An aspartate on a helical stretch of the target, a plasmid maintenance system killer protein from the Terrabacteria group, lay at the centre of the site, among small, hydrophobic and basic side chains. The binder was a 118-residue nanobody, numbered sequentially rather than by an antibody scheme. All structures and binding outcomes were computed predictions, and none was measured experimentally.

Target sequence: MRFKDRDIEAFWLDSSRFIPRRVPPELRRSLFRKLQMLDAAEASGSLNDLRVPPSNRLERLSGDRAGCYSIRVNRQWRLCFLWTKHGIEGVELVDYH

Starting nanobody: QVQLQESGGGLVQPGGSLRLSCIASGRTDRISLVGWFRQVPGKERTFVSGIYFINGLTYYVNSVKGRFTISRDRAKNTVYLQMNSLKPEDTAVYYCAATLSKSDPIYWGQGTQVTVSS

In silico complex, binder last:
Amino acid sequence: MRFKDRDIEAFWLDSSRFIPRRVPPELRRSLFRKLQMLDAAEASGSLNDLRVPPSNRLERLSGDRAGCYSIRVNRQWRLCFLWTKHGIEGVELVDYH
Amino acid sequence: QVQLQESGGGLVQPGGSLRLSCIASGRTDRISLVGWFRQVPGKERTFVSGIYFINGLTYYVNSVKGRFTISRDRAKNTVYLQMNSLKPEDTAVYYCAATLSKSDPIYWGQGTQVTVSS
């Protein structure tokens, strides 16, 4: 899968060494778990997998992010991404205050 | 295009163990993710655990982590939920759910009752 955010990509590649400063410590494990879900769904070719668990709140976005999907890390933070024929692209962590 | 059948529920004392089974039939070659959910009367069905078939990655909600283990037997088209150290708050109807690749519906079993009571 391909990333828009370089700090999130670095975290995905080595979570013990590259910790995104903007992510509160209590969310880092949950964030990594959600990234694992994206990776598994890409490998399976099944976007529908991301509806489980339902707390992901898989959503197709509109407006300036039309064509993107999101899953929730918590009430504030979401992972946004494109679901393409080449896989998951443009993975980005977004603050939805 | 899949049918799911749960079994293995029952009545146990606190601290006891049960193993739930979910047997799949039909288009089992397309199963992507299997999950366990549970429902207490009057409340929404909640996620418990899941397993991805592509890589064997497993997930657990925090309340069951360390006590429950999800696993699969590909030869039998069966997914198991081993439930150890059961507590009264684990009492619920447990449902098996599956996704299929290239298919929109989530497929559900009929449910099996688990009751943890002294």

At the outset, the binder's Ser32 and Thr99 hydrogen-bonded to that aspartate, Asp49. CDR2 lay along the target helix spanning Arg33 to Ser44, framework residues Phe37 and Phe47 covered the target's Val52–Pro54 loop, and CDR3 reached its Asn48 and Arg51.

## Variant 1: position 100

With histidine in place of Leu100, predicted binding was weaker than for the starting design. This CDR3 leucine had only grazed the target's Ser46, and the variant could not be placed reliably on the target. So slight a contact did not explain the loss.

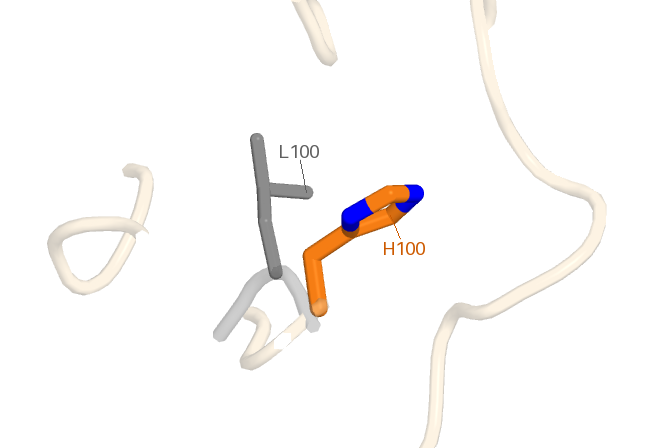
Histidine in place of Leu100, with no target residue near enough to draw; close-ups show old side chains in gray, new ones in orange and target residues in blue. These views use one predicted model apiece and draw its polar contacts as dashes; some don't hold up in repeat predictions, and the text doesn't count them.

## Variant 2: position 32

When isoleucine was introduced in place of Ser32, the modelled complex was far weaker. The CDR1 serine had hydrogen-bonded to the target's Asp49, and no dependable arrangement emerged without it. Isoleucine probably cost that bond while setting hydrocarbon beside a charged group.

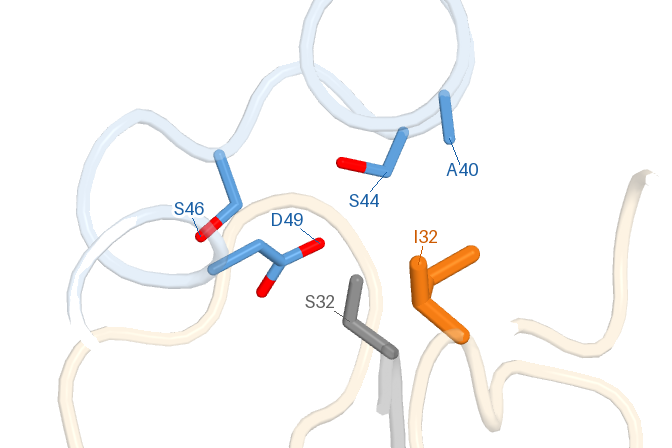
Isoleucine in place of Ser32, with target Ala40, Ser44, Ser46 and Asp49.

## Variant 3: position 103

Arginine in place of Ser103 appeared unfavorable to predicted binding. The serine, in CDR3, had made only glancing contact with the target's Asn48, and the variant's position was uncertain, leaving the cause unclear. The starting design was retained.

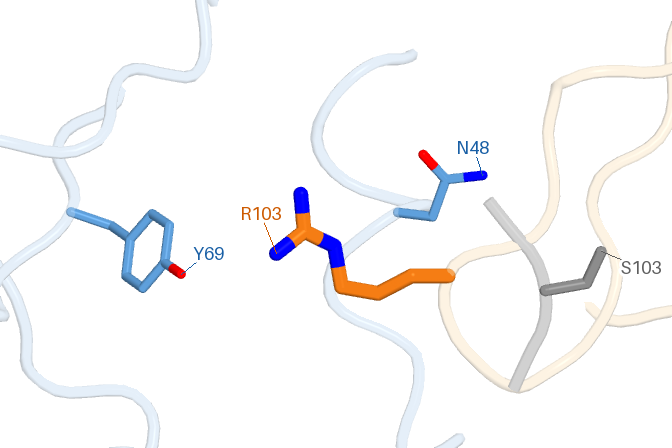
Arginine in place of Ser103, overlaid on the earlier design's pose, with target Asn48 and Tyr69.

## Variant 4: positions 33 and 52

Asparagine in place of Leu33, with phenylalanine in place of Tyr52, gave a far stronger predicted binder. Leu33 in CDR1 had rested against the target's Asp49 and Val52; asparagine stayed against Asp49 and hydrogen-bonded to the backbone of both. In CDR2, Phe52 kept the tyrosine's contacts with the target's Ala40 and Asp49 and added Met37, which the binder's Leu57 now also reached.

The amide plausibly satisfied exposed backbone groups, while a ring without a hydroxyl suited the methionine and alanine. Their contributions could not be separated, and both changes were carried forward.

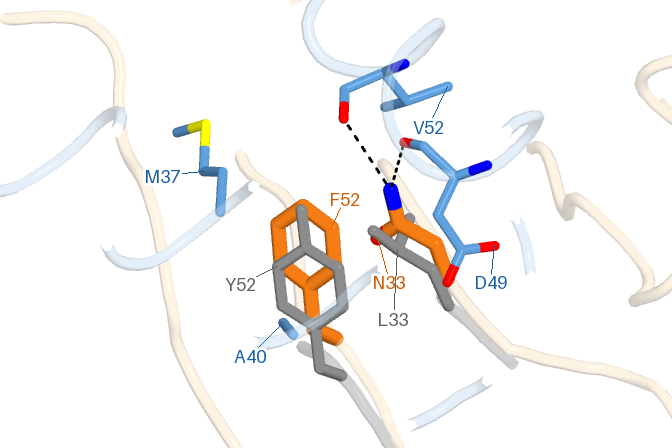
Asparagine in place of Leu33 and phenylalanine in place of Tyr52, with target Met37, Ala40, Asp49 and Val52.

## Variant 5: positions 54 and 100

Placed in the best design so far, valine in place of Ile54 and isoleucine in place of Leu100 did not appreciably alter predicted binding. The shorter CDR2 side chain still met the target's Ala40 and Ala43 but no longer Ser44. Ile100 brushed the target's Ser46, as leucine had, and also Asn48. Both changes preserved aliphatic character, and neither was kept.

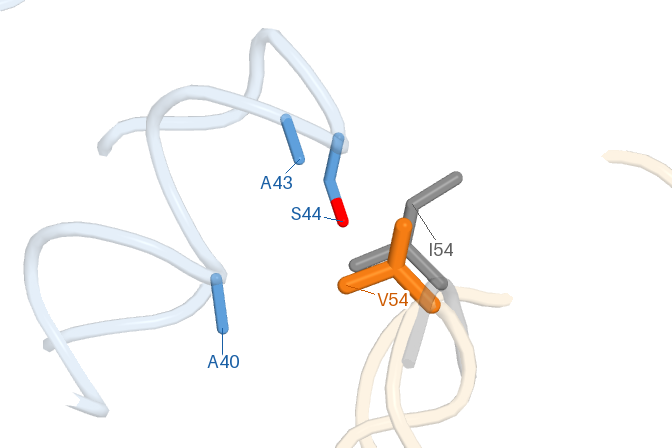
Valine in place of Ile54, with target Ala40, Ala43 and Ser44.

## Variant 6: position 101

Arginine in place of Ser101 enhanced predicted binding, and this variant became the best design so far. Old and new CDR3 residues alike only skimmed the target's Ser44 and Ser46, so the contacts offered no explanation for the gain.

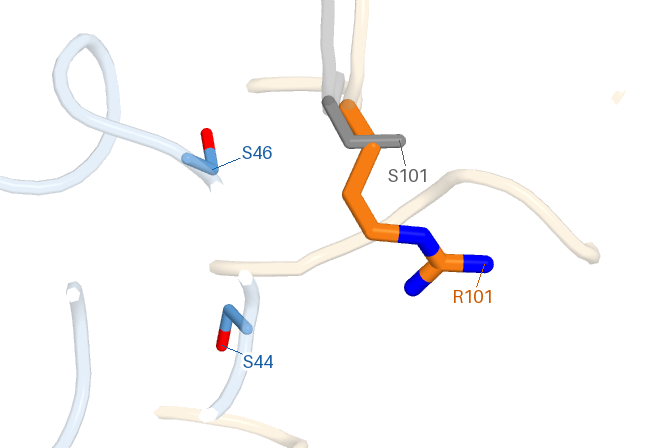
Arginine in place of Ser101, with target Ser44 and Ser46.

## Variant 7: position 54

With valine in place of Ile54 as the sole change, computed binding was about the same as for the best design so far, and isoleucine stayed. Both residues lay against the target's Ala40 and Ala43, a patch apparently content with either. This time valine gained the Ser44 contact, suggesting that it was marginal.

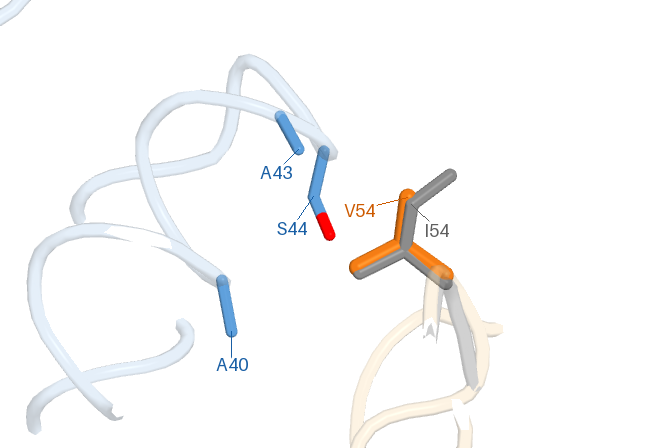
Valine in place of Ile54, with target Ala40, Ala43 and Ser44.

## Variant 8: positions 54, 57 and 105

When valine in place of Ile54, phenylalanine in place of Leu57 and serine in place of Pro105 were introduced, the predicted complex was tighter. Val54 again added the target's Ser44 to the alanine contacts. Phe57 in CDR2 retained the target's Gln36 and Met37 and extended to Arg33. Pro105 in CDR3 had scarcely met the target's Asn48, whereas Ser105 formed a backbone hydrogen bond with it, and the binder's Asp104 lost its own.

Since valine alone had been neutral, the broader ring or the more flexible loop probably contributed, though neither was isolated. All three changes were carried forward.

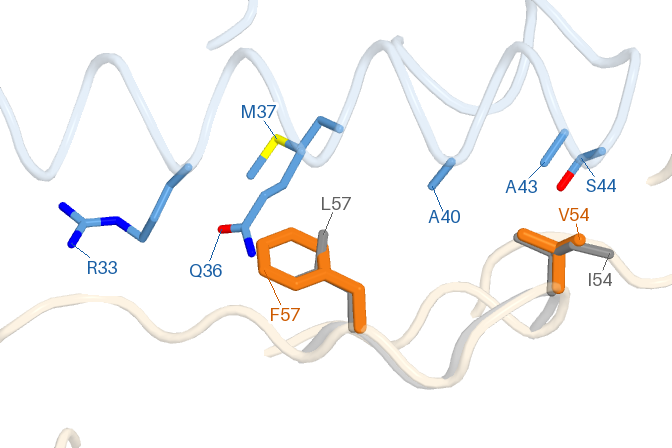
Valine in place of Ile54 and phenylalanine in place of Leu57, with target Arg33, Gln36, Met37, Ala40, Ala43 and Ser44.

## Variant 9: position 52

Tryptophan in place of Phe52 appeared highly unfavorable to modelled binding. Phenylalanine had fitted against the target's Met37, Ala40 and Asp49, whereas the variant found no convincing placement. The larger indole was probably too bulky for this central space.

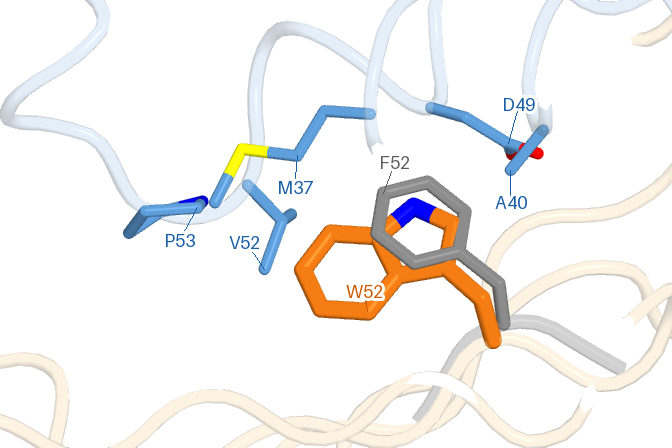
Tryptophan in place of Phe52, with target Met37, Ala40, Asp49, Val52 and Pro53.

## Variant 10: positions 59, 99 and 103

Threonine in place of Tyr59, glutamate in place of Thr99 and valine in place of Ser103 produced a far weaker predicted binder, with no trustworthy model of the complex. Tyr59 in CDR2 had covered the target's Arg33, Met37 and Pro53. In CDR3, Thr99 had touched Asn48 and hydrogen-bonded to Asp49, while Ser103 had made a backbone hydrogen bond with Asn48. Loss of the ring and repulsion between glutamate and Asp49 were both plausible causes.

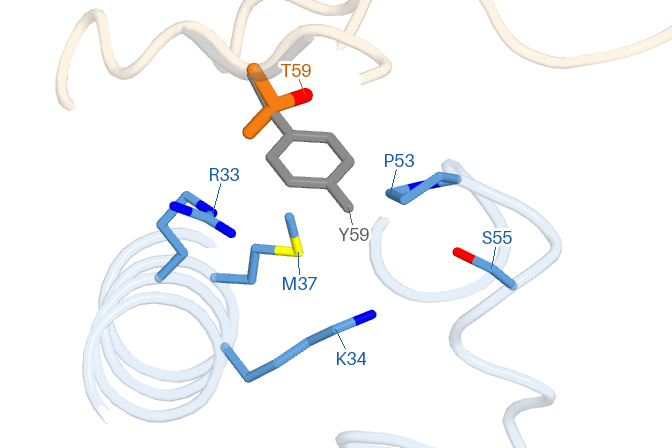
Threonine in place of Tyr59, overlaid on the earlier design's pose, with target Arg33, Met37 and Pro53.

## Variant 11: position 104

Asparagine in place of Asp104 did not noticeably alter computed binding and was not adopted. Both CDR3 residues made a backbone hydrogen bond with the target's Arg51, so the negative charge seemed dispensable despite the neighbouring arginine.

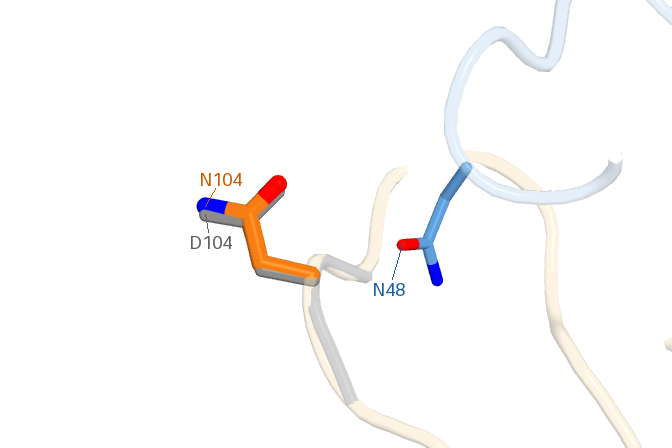
Asparagine in place of Asp104, with target Asn48.

## Variant 12: positions 57 and 59

Aspartate in place of Phe57, with isoleucine in place of Tyr59, greatly diminished predicted binding. The two rings had shared the target's Arg33 and Met37, with Phe57 also reaching Gln36 and Tyr59 reaching Pro53. No reliable complex was obtained. Any attraction between aspartate and Arg33 presumably could not offset the lost aromatic cover.

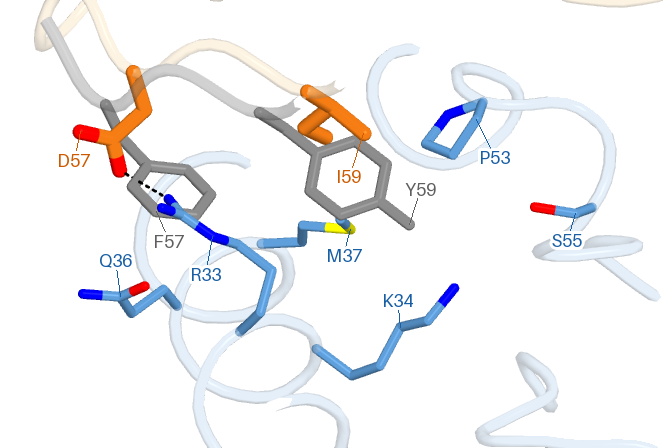
Aspartate in place of Phe57 and isoleucine in place of Tyr59, with target Arg33, Gln36, Met37 and Pro53.

## Variant 13: positions 33 and 35

With arginine in place of Asn33 and phenylalanine in place of Gly35, expected binding was far weaker than for the best design so far. Asn33 had bonded to the backbone of the target's Asp49 and Val52, and Gly35, also in CDR1, had just reached Val52. The variant's placement was unresolved. Either large side chain might have crowded this surface, even with arginine's charge complementing Asp49.

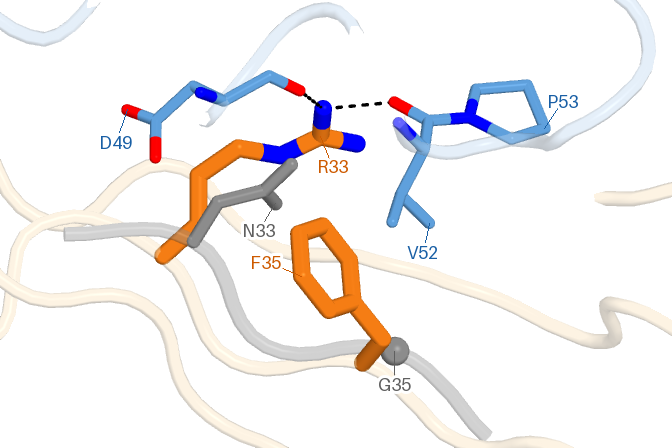
Arginine in place of Asn33 and phenylalanine in place of Gly35, with target Asp49, Val52 and Pro53.

## Variant 14: positions 57, 103 and 104

When leucine in place of Phe57, phenylalanine in place of Ser103 and valine in place of Asp104 were introduced, the modelled complex was weaker. Leucine kept the target's Gln36 and Met37 but fell short of Arg33. Backbone hydrogen bonds persisted from position 103 to the target's Asn48 and from 104 to Arg51; Val104 gained one with Asn48, while the binder's Ser105 lost its own. Reduced cover of Arg33 was one possible cause, alongside the more hydrophobic CDR3.

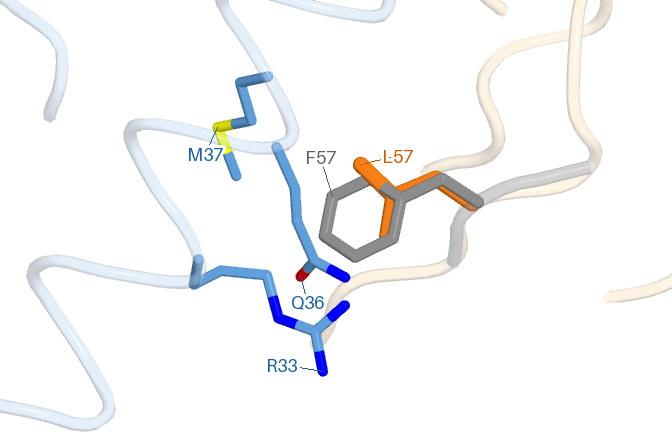
Leucine in place of Phe57, with target Arg33, Gln36 and Met37.

## Variant 15: positions 54 and 59

Glutamine in place of Val54, with valine in place of Tyr59, appeared strongly unfavorable to predicted binding, and the complex could not be modelled with confidence. Glutamine brought a long polar group where valine had met the target's Ala40, Ala43 and Ser44. Val59 was probably too short to span the target's Arg33, Met37 and Pro53. Either could have been responsible.

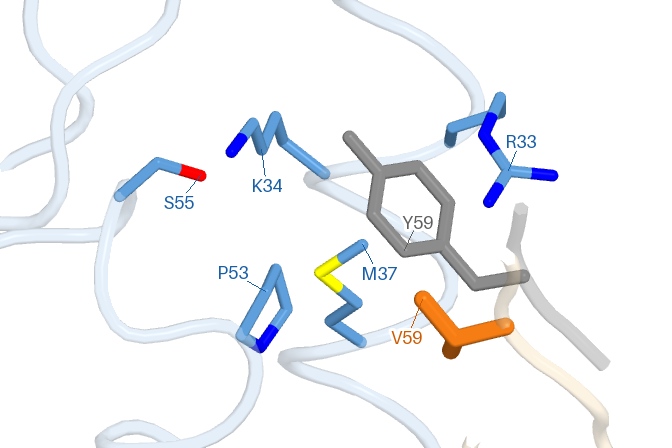
Valine in place of Tyr59, with target Arg33, Met37 and Pro53.

## Variant 16: positions 35, 55 and 105

Valine in place of Gly35, histidine in place of Asn55 and aspartate in place of Ser105 yielded a far weaker predicted binder of uncertain orientation. Gly35 had lightly touched the target's Val52, Asn55 in CDR2 had skirted its Asp39 and Ala40, and Ser105 had made a backbone hydrogen bond with Asn48. Crowding at position 35 would have fitted variant 13 as well, but that change was never tested alone.

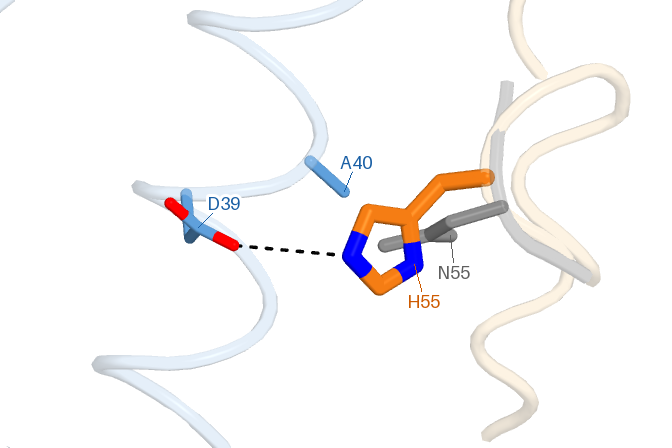
Histidine in place of Asn55, with target Asp39 and Ala40.

## Variant 17: position 59

Placed in the best design so far, lysine in place of Tyr59 severely impaired computed binding and left no credible docked arrangement. Lysine removed the ring from the target's Arg33, Met37 and Pro53 and brought a like charge toward the arginine. Because uncharged replacements had also featured in much weaker predictions, loss of the ring was the more general explanation.

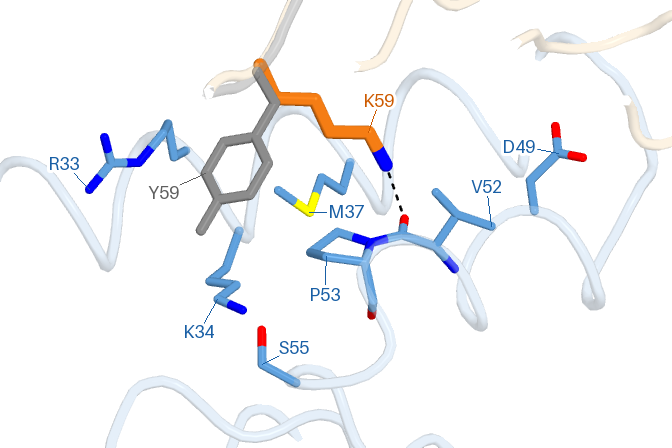
Lysine in place of Tyr59, with target residues including Arg33, Met37 and Pro53.

## Variant 18: positions 59 and 105

Glutamate in place of Tyr59, with tyrosine in place of Ser105, sharply diminished predicted binding. Glu59 formed a salt bridge with the target's Arg33 and still touched Met37, but lost Pro53. Tyr105 gave up the backbone hydrogen bond with the target's Asn48 and made no consistent contact. The salt bridge apparently did not compensate for these combined losses.

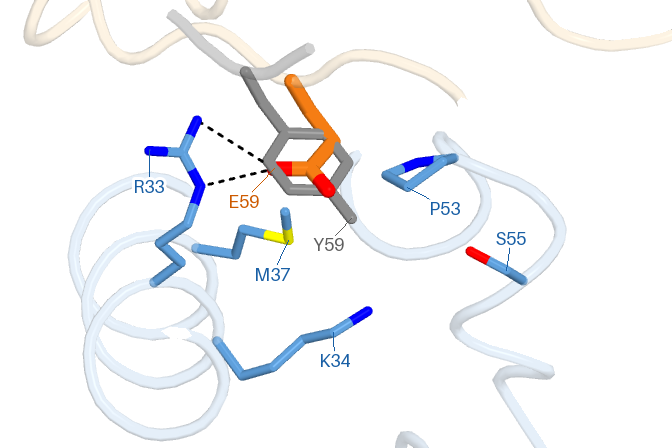
Glutamate in place of Tyr59, with target Arg33, Met37 and Pro53.

## Variant 19: positions 32, 104 and 105

With threonine in place of Ser32, serine in place of Asp104 and threonine in place of Ser105, predicted binding was weaker than for the best design so far. Thr32 preserved the hydrogen bond to the target's Asp49 and added contact with Ser44 and Ser46. Ser104 kept the backbone bond with Arg51, and the binder's Arg101 gained a hydrogen bond to the Ser44 backbone. Thr105, however, merely grazed Asn48; that lost bond may have outweighed the additions, although no change was isolated.

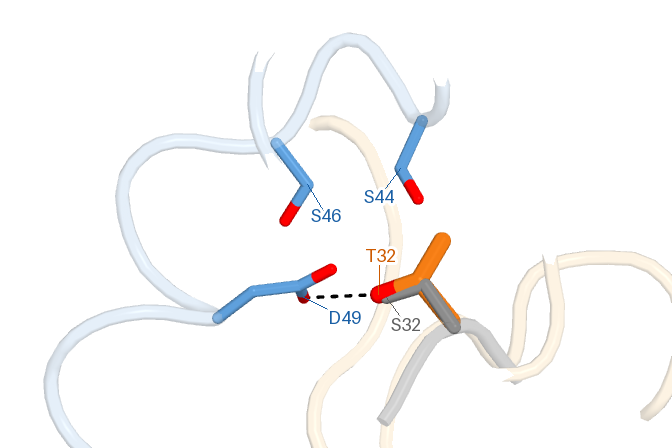
Threonine in place of Ser32, with target Ser44, Ser46 and Asp49.

## The resulting design and the target's preferences

Variant 8 was the best design overall, with a confidently modelled interface and far stronger predicted binding than the start. It carried the new residues Asn33, Phe52, Val54, Phe57, Arg101 and Ser105.

Final nanobody: QVQLQESGGGLVQPGGSLRLSCIASGRTDRISNVGWFRQVPGKERTFVSGIFFVNGFTYYVNSVKGRFTISRDRAKNTVYLQMNSLKPEDTAVYYCAATLRKSDSIYWGQGTQVTVSS

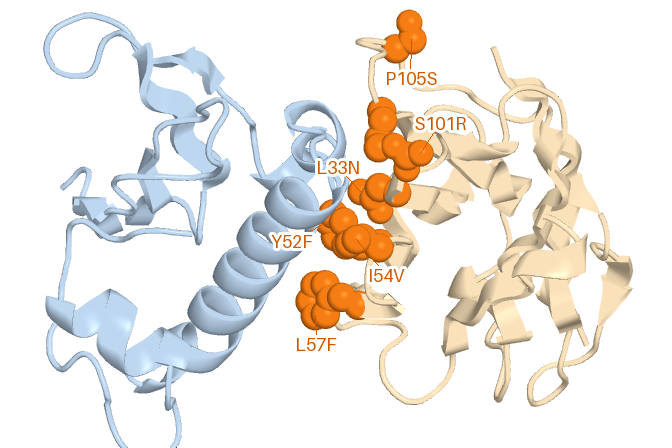
The whole final complex, with the target in pale blue, the binder in pale orange and side chains differing from the start as orange spheres.

The predictions favored compact hydrogen-bonding side chains around the target's Asp49: the binder's Ser32 and Thr99 for the aspartate itself, and Asn33 for the adjacent backbone. Over the target's Met37 they favored aromatic rings, with Phe52 extending to Ala40, and Phe57 and Tyr59 to Arg33. Valine or isoleucine at binder position 54 suited the target's alanines. The binder's unvaried Phe37, Phe47 and Ile106 covered the target's Arg51–Pro54 stretch. Binder residues 103 to 105 held Asn48 and Arg51 through backbone hydrogen bonds, with serine preferred at 103 and 105 and aspartate or asparagine at 104. Arginine was favored at 101, for reasons the contacts left open.

In the binder, the predictions argued against isoleucine at 32, tryptophan at 52, histidine at 100, arginine at 103 and non-aromatic replacements for Tyr59, even one offering a salt bridge. Less certainly, since these changes came only in combination, they disfavored bulk at 33 and 35 and a negative charge at 99, facing the target's Asp49.